Our target is a bacterial DUF59 domain-containing protein.

Target sequence: MNERKIEMAGEHADEGPPRAEDPEAPGTSDFASADSQEDEERDSGLSPAMQIRDRIIGVLKTIYDPEIPVDIYELGLIYGVEVTDDGEAHITMTLTTPMCPVAETLPPEVEDKVRNVLGVTDVSLDLVWDPPWSVDMLSDAARLELNLM

Starting binder: QSPLERYIREYNNLVAFYNIVFRYLERRIRAFAAAGDRAGLARARRKYRRALRRFRLYARALYESYLRAAQ

Computed backbone of the complex, before any changes:
């Protein structure tokens, strides 16, 4: 049962559904029976920069294309996310075409949302046109959602 | 690279993207029609017409940009 029923009024459909995989992977085999196998739990051994980077990517996956129900990360618009241990984030991104209607609104939205990520102290963003985006940059998840596979 | 080569590349990308948009919306239209969902059908048709207008607008803008660069 889910709140989706509340939104079956249509126009709001197609927000990316929650992916229920993480935190409840209650793998009892997380003991892996293999002693001292805290590797999965010790993913927190990621540097602060990598942890912040993962949070940034999570936020980017909440920002959607205005015409199709694909987030900008799965759409392949994000060319780079670089983060320092001090929380300085640099985003490199593109758009599907230089004439894209969102060219004036999407980069500021990305910058603003990334600035609000836990651990981020400063944000810079480069909107680039080289290499140009192409349909080959769609992720497999996006292709599946769009029924292109 | 020449202005013509850049125009062709950008136009082909625009077409490729909007073909994805049209294909998605065509599937939505067929699904709403099959379900008898008149409101959904009307919304999907409006989105299709809007996408077509946007495509034509941007294709024209690309062509005009090419003409300026080629002068």
């Amino acid at each position: 049962m889910n709140e989706r029923k509340i939104e079956m009024a249509g126009e709001h459909a197609d927000e990316g559904p929650p992916r229920a995989e993480d935190p409840e992977a209650p793998g009892t085999s997380d003991f892996a029976s293999a002693d001292s196998q805290e590797d999965e739990e010790r993913d927190s051994g990621l540097s602060p920069a990598m942890q912040i980077r993962d949070r940034i990517i999570g936020v980017l996956k909440t920002i959607y294309d205005p015409e199709i129900p694909v987030d900008i990360y799965e759409l392949g618009l994000i060319y780079g996310v670089e983060v320092t241990d001090d929380g300085e984030a640099h985003i490199t991104m593109t758009l599907t075409t230089p004439m894209c209607p969102v060219a004036e609104t999407l980069p500021p939205e990305v910058e603003d949302k990334v600035r609000n990520v836990l651990g981020v102290t400063d944000v810079s963003l480069d909107l680039v046109w080289d290499p140009p985006w192409s349909v080959d940059m769609l992720s497999d998840a996006a292709r599946l959602e769009l029924n292109l596979m | 690279q020449s202005p013509l080569e850049r125009y062709i590349r950008e136009y082909n990308n625009l077409v490729a993207f909007y073909n994805i948009v049209f294909r998605y919306l065509e599937r939505r239209i067929r699904a709403f029609a099959a379900a008898g969902d008149r409101a959904g059908l009307a919304r999907a048709r409006r989105k299709y017409r809007r996408a077509l207008r946007r495509f034509r607008l941007y294709a024209r803008a690309l062509y005009e940009s090419y003409l300026r660069a080629a002068q």

Every structure and outcome here comes from computation, so "better" and "worse" reflect predictions, not measured affinities.

## Trial 1: R23Y and Y24H

We compare each variant with the template, the best design so far, which for now is the starting binder. Two mutations come together on its first helix, R23Y and Y24H. R23 grazes the target's N147 and L148, while Y24 rests against the target's P69.

What the pair produces is weaker predicted binding, so the template stays. The variant has no reliable placement on the target. Histidine may cover the proline less well than tyrosine does, but we cannot separate the two mutations.

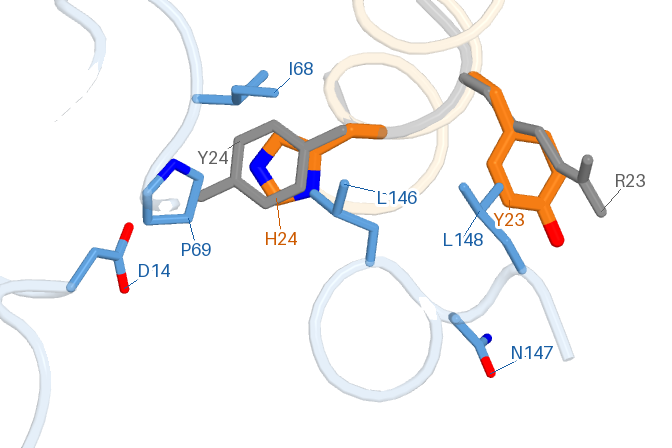
Binder mutations R23Y and Y24H near the target's P69, N147 and L148, with old side chains gray, new ones orange and target residues blue. Only one of the repeated predictions is pictured each time, with dashes for its possible hydrogen bonds; the text follows the consensus of the predictions, so the two can differ.

## Trial 2: R43E

R43E reverses a charge on the second helix, where the arginine has no lasting contact with the target.

In the prediction, this seems not to matter for binding, and we keep the template. The glutamate finds no partner either, probably because it lies outside the interface. Elsewhere, the binder's Y24 picks up the target's L146.

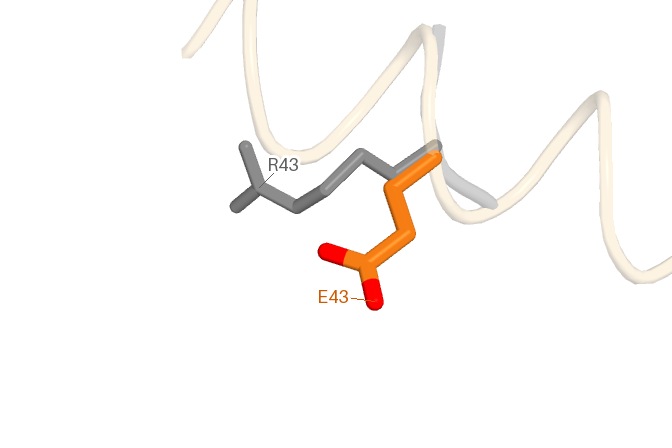
The binder's R43E, with no target residue close enough to draw.

## Trial 3: I20W

I20, on the first helix, sits against the target's hydrophobic V135 and L148. I20W puts a much larger hydrophobic side chain there.

The binder bearing I20W is predicted to fall far short of the template, and we drop it. No dependable pose emerges. The likely trouble is size: a space that suits isoleucine may have no room for an indole ring.

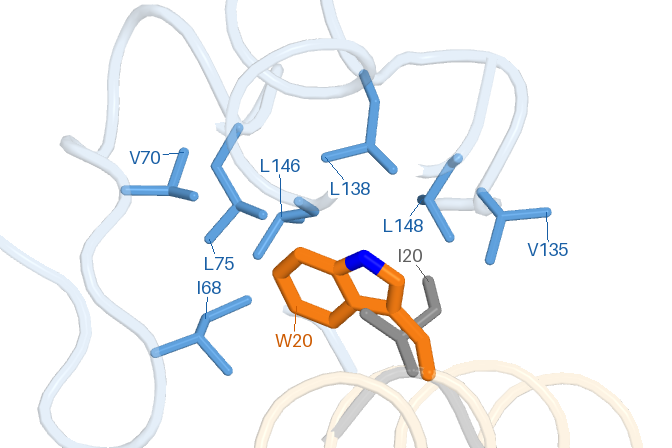
The binder's I20W among target residues including I68, V135, L138 and L148.

## Trial 4: F17Q and A51H

F17, on the first helix, nestles against the target's I68, T96 and W133. Over on the second helix, A51 just brushes the target's E67. The mutations are F17Q and A51H.

What they produce is much weaker predicted binding, and neither is kept. The model cannot settle on a complex. Glutamine gives up an aromatic surface and histidine adds bulk near E67, so either could be responsible.

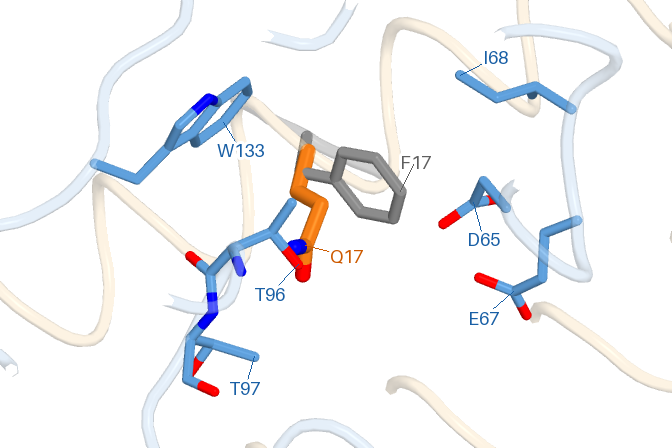
The binder's F17Q beside the target's D65, I68, T96 and W133.

## Trial 5: R43N

We return to the binder's R43, which has no steady target partner, and make it small and neutral with R43N.

This seems to make no difference to computed binding, so the template stands. Asparagine also stays free, although the pose moves and the binder's R9 meets the target's P132. Positive, negative and neutral residues all fare alike here, suggesting that the position contributes little.

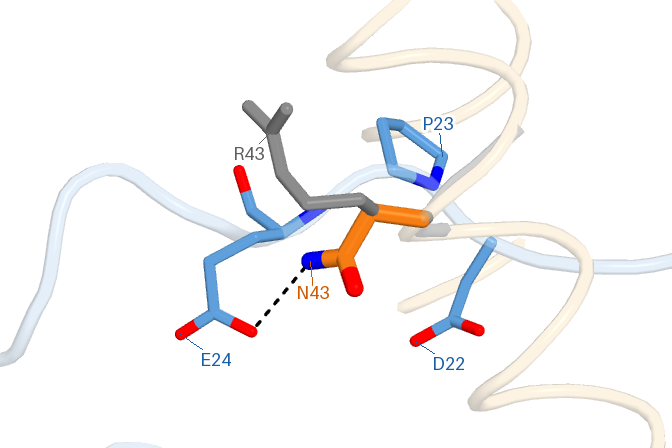
The binder's R43N with the target's D22, P23 and E24.

## Trial 6: R23T

Now R23T comes alone, shortening the binder arginine that skims the target's N147 and L148.

The binder bearing R23T performs like the template in the prediction and is not adopted. The pose shifts, and threonine holds no steady contact. The arginine therefore looks dispensable. That casts some suspicion on Y24H in trial 1, though a bulky tyrosine at 23 could have caused its own problems.

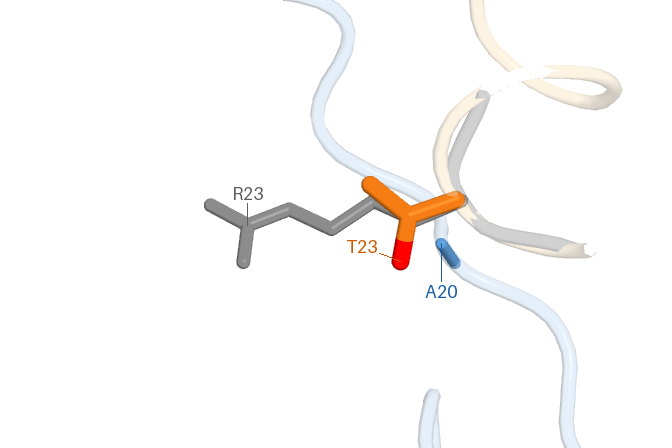
The binder's R23T with the target's A20.

## Trial 7: V21N and K47A

V21N changes a first-helix valine that lies against the target's E67 and I68. With it comes K47A, at a second-helix lysine with no regular target contact.

What we get is far weaker predicted binding, and the template remains. The variant cannot be placed with confidence. V21N is the likelier cause, since it puts a polar amide beside the hydrophobic I68, but it is not tested alone.

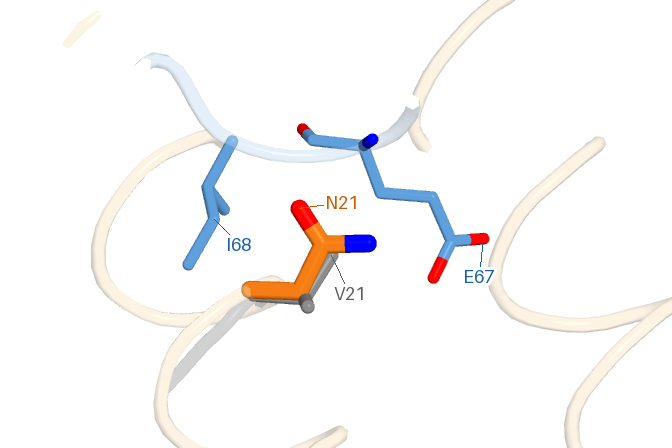
The binder's V21N next to the target's E67 and I68.

## Trial 8: F17Y

F17Y adds a hydroxyl to the binder ring that contacts the target's I68, T96 and W133.

This seems to help predicted binding, and the variant becomes our template. In an adjusted pose, Y17 stays against T96 and W133, lets go of I68, and both touches and hydrogen bonds to the target's D65. The binder's R9 also reaches the target's P132. Tyrosine probably suits this spot because it keeps the aromatic surface while offering the aspartate a hydrogen bond donor.

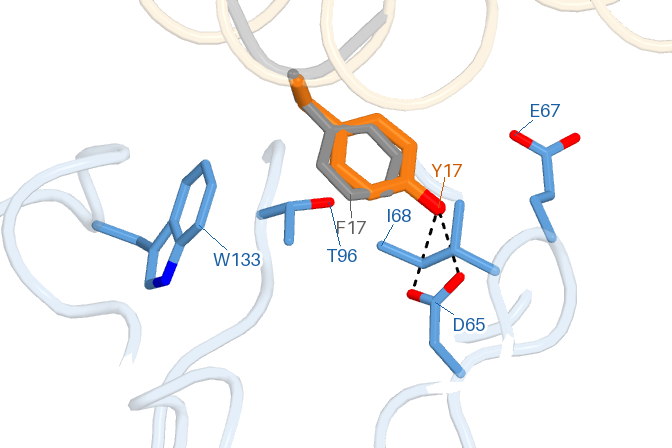
The binder's F17Y with the target's D65, I68, T96 and W133.

## Trial 9: Y58E

On the second helix, Y58 lies across the target's M99 and P101. Y58E trades its ring for a carboxylate.

The binder bearing Y58E is computed to match the template, so we keep the tyrosine. As the pose shifts, E58 retains M99, loses P101 and hydrogen bonds to the target's T97. The binder's Y17 gains contact with the target's E67, while its Y18 loses its hydrogen bond and packing there. The gains and losses may simply cancel.

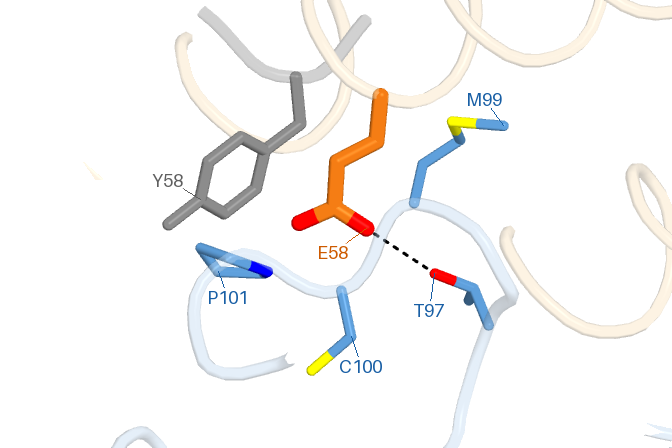
The binder's Y58E alongside the target's T97, M99, C100 and P101.

## Trial 10: V15T and R23Q

V15T and R23Q both fall on the first helix. V15 has no steady partner. In the current template, R23 hydrogen bonds to the backbone of the target's N147 and leans on L148.

What this pair produces is essentially unaltered predicted binding, and we carry neither forward. The pose shifts, T15 remains unengaged, and Q23 only grazes L148. Losing the hydrogen bond has no apparent cost, which again suggests that the arginine is optional.

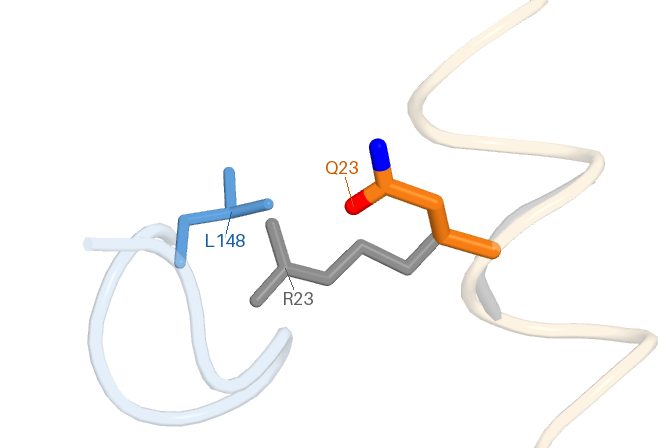
The binder's R23Q near the target's L148.

## Trial 11: Y17L and A51K

Y17L replaces the binder tyrosine that hydrogen bonds to the target's D65 and contacts T96 and W133. A51K lengthens the alanine at the edge of the target's E67.

Together they seem to hurt predicted binding badly, and the template is unchanged. No convincing pose appears. Leucine has neither ring nor hydroxyl, which could explain this. But notice that, as in trial 4, position 51 grows at the same time, so crowding there could equally explain both results.

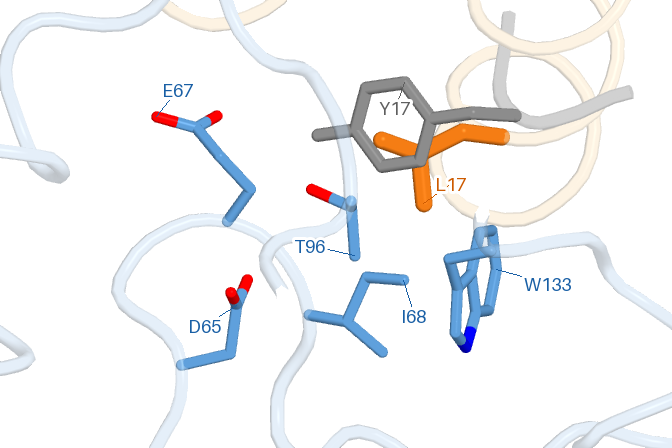
The binder's Y17L with the target's D65, E67, T96 and W133.

## Trial 12: Y24M

The binder's Y24 now covers the target's I68 and P69. Y24M swaps it for a flexible hydrophobic chain.

The binder bearing Y24M is predicted to underperform the template by a wide margin, and we discard it. Yet methionine touches the same residues. In the shifted pose, the binder's V21 loses the target's E67, while its Y11 and Y17 gain the target's M8 and I68, respectively. These contacts do not readily explain the drop. Perhaps a broad, rigid ring fits the proline better, which would also agree with trial 1.

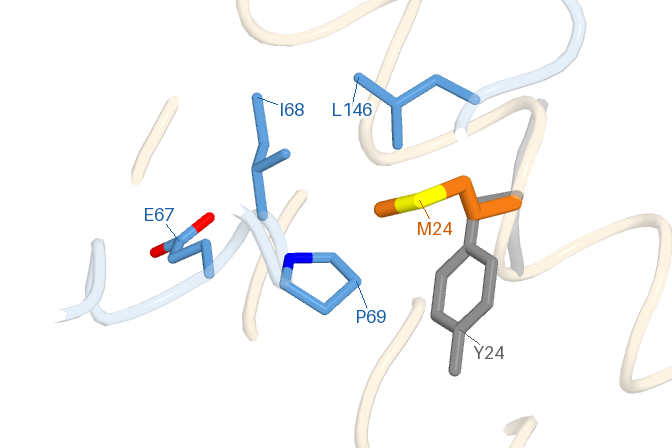
The binder's Y24M against the target's I68 and P69.

## Trial 13: L52M

L52, on the second helix, touches N2 near the target's amino terminus. The mutation is L52M.

The result is about the same predicted binding, so leucine stays. The pose moves, and methionine makes only glancing contact with the target's K5 and I6. This terminal segment probably offers little anchorage.

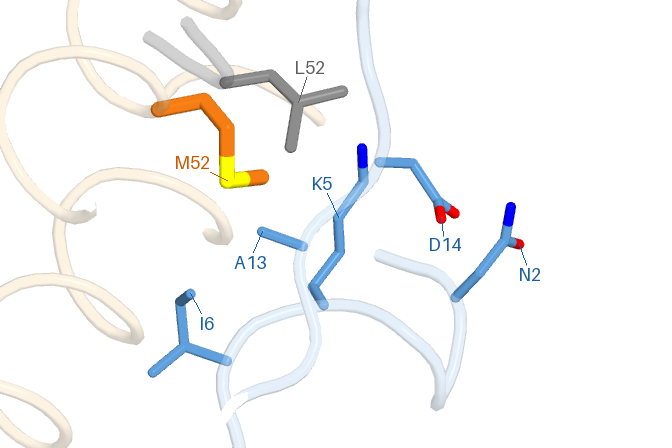
The binder's L52M near the target's N2, K5 and I6.

## Trial 14: R9Q and S65R

R9Q alters a first-helix arginine that touches the target's P132. S65R alters a serine, late in the second helix, that has no steady contact.

The pair seems to help predicted binding greatly, and both mutations enter the template. With the pose shifted, Q9 keeps P132, while R65 reaches the target's P98 and M99. Arginine's long aliphatic stem plausibly covers loop surface that serine cannot reach. That makes S65R an appealing explanation, but neither mutation is isolated.

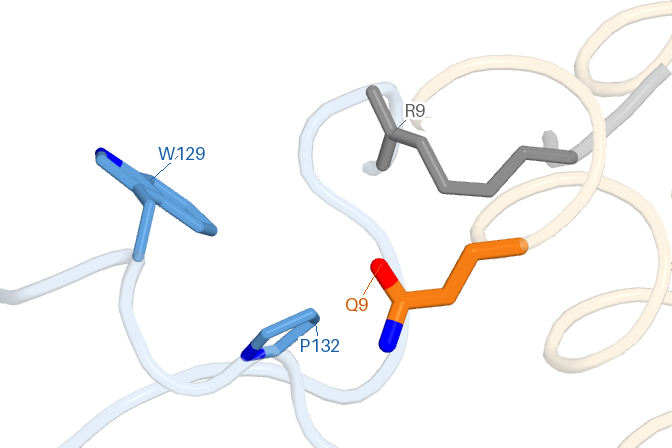
The binder's R9Q beside the target's W129 and P132.

## Trial 15: Y11A

Y11A removes a first-helix ring that has no persistent contact with the target.

The binder bearing Y11A is predicted to do as well as the template, which we retain. Alanine makes no steady contact either, so the ring is probably unimportant to this interface. The pose shifts and the binder's R6 hydrogen bonds to the backbone of the target's W129, without evident benefit.

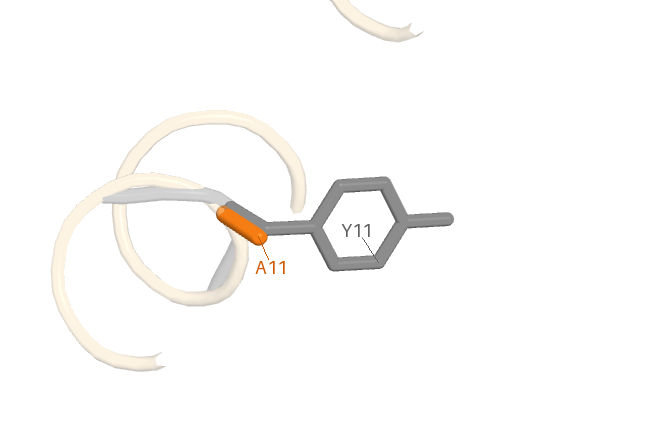
The binder's Y11A, with no target residue within drawing range.

## Trial 16: Y48K

Y48, on the second helix, also lacks a steady target partner. Y48K gives it a positive charge.

What Y48K produces is no appreciable change in modelled binding, and we leave it behind. Lysine stays unengaged, presumably too far from a useful partner. The pose moves, and the bond from the binder's R6 to the target's W129 backbone appears again with no clear gain.

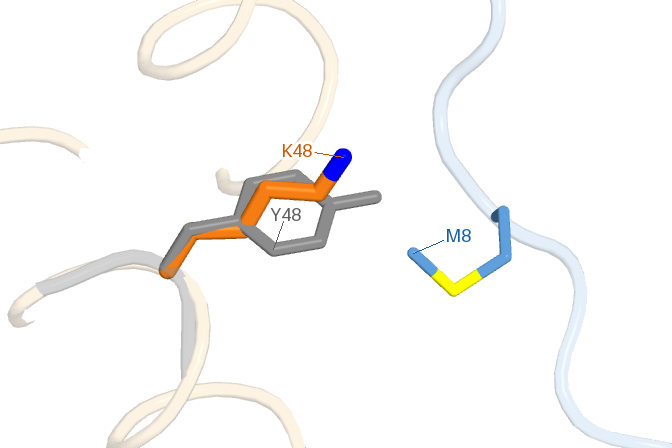
The binder's Y48K with the target's M8.

## Trial 17: N13V

N13, on the first helix, hydrogen bonds to the backbone of the target's W133 and touches S134. N13V replaces its amide with a compact hydrophobic branch.

This seems to improve predicted binding, and we keep it. Valine gives up the hydrogen bond and settles against the target's T96 and W133. As the pose shifts, the binder's Y17, Y24 and L62 gain the target's E67, L146 and P98, respectively, while its A16 loses V135 and its I20 loses I68. Nonpolar packing here, with the accompanying rearrangement, apparently outweighs the lost bond.

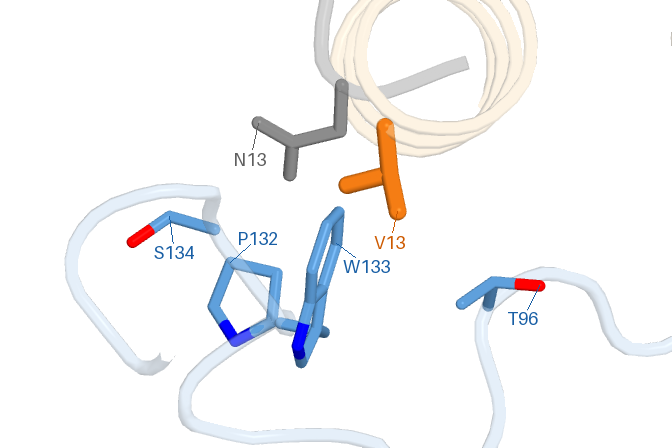
The binder's N13V with the target's T96, P132, W133 and S134.

## What this target wants

The best design carries R9Q, N13V, F17Y and S65R. It has a confidently modelled interface and is predicted to bind far better than the starting binder.

Final binder: QSPLERYIQEYNVLVAYYNIVFRYLERRIRAFAAAGDRAGLARARRKYRRALRRFRLYARALYERYLRAAQ

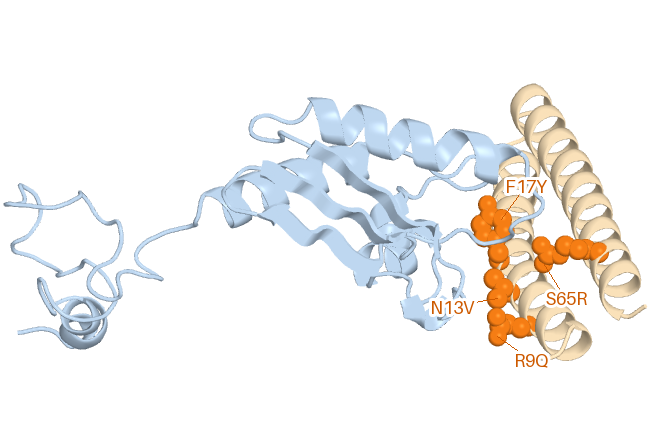
The final complex, with the target pale blue, the binder pale orange and side chains that differ from the start shown as orange spheres.

The predictions favor a largely hydrophobic face on the binder's first helix, fitted mostly to the target's loops. Position 13 does better with valine against the target's T96 and W133. Position 17 favors tyrosine, whose ring shares that surface while its hydroxyl reaches D65. Compact hydrophobic residues suit position 20, against V135 and L148, and probably position 21, against E67 and I68. Position 24 favors tyrosine over I68 and P69.

On the second helix, Y58, A61, L62 and R65 gather around the target's M99, although 58 tolerates glutamate. Arginine at 65 is favored together with glutamine at 9. The binder's Y18 and R54 pair with the target's E67, and its R27 bonds to the target's L146 backbone, but none of these is mutated, so their worth is untested.

The predictions argue against tryptophan at 20 and methionine at 24. Less certainly, because the mutations come in pairs, they warn against losing the ring at 17, making 21 polar or enlarging 51. Binder positions 11, 15, 43, 48 and 52 tolerate the substitutions tried, as does 23 with threonine or glutamine, but offer no predicted gain.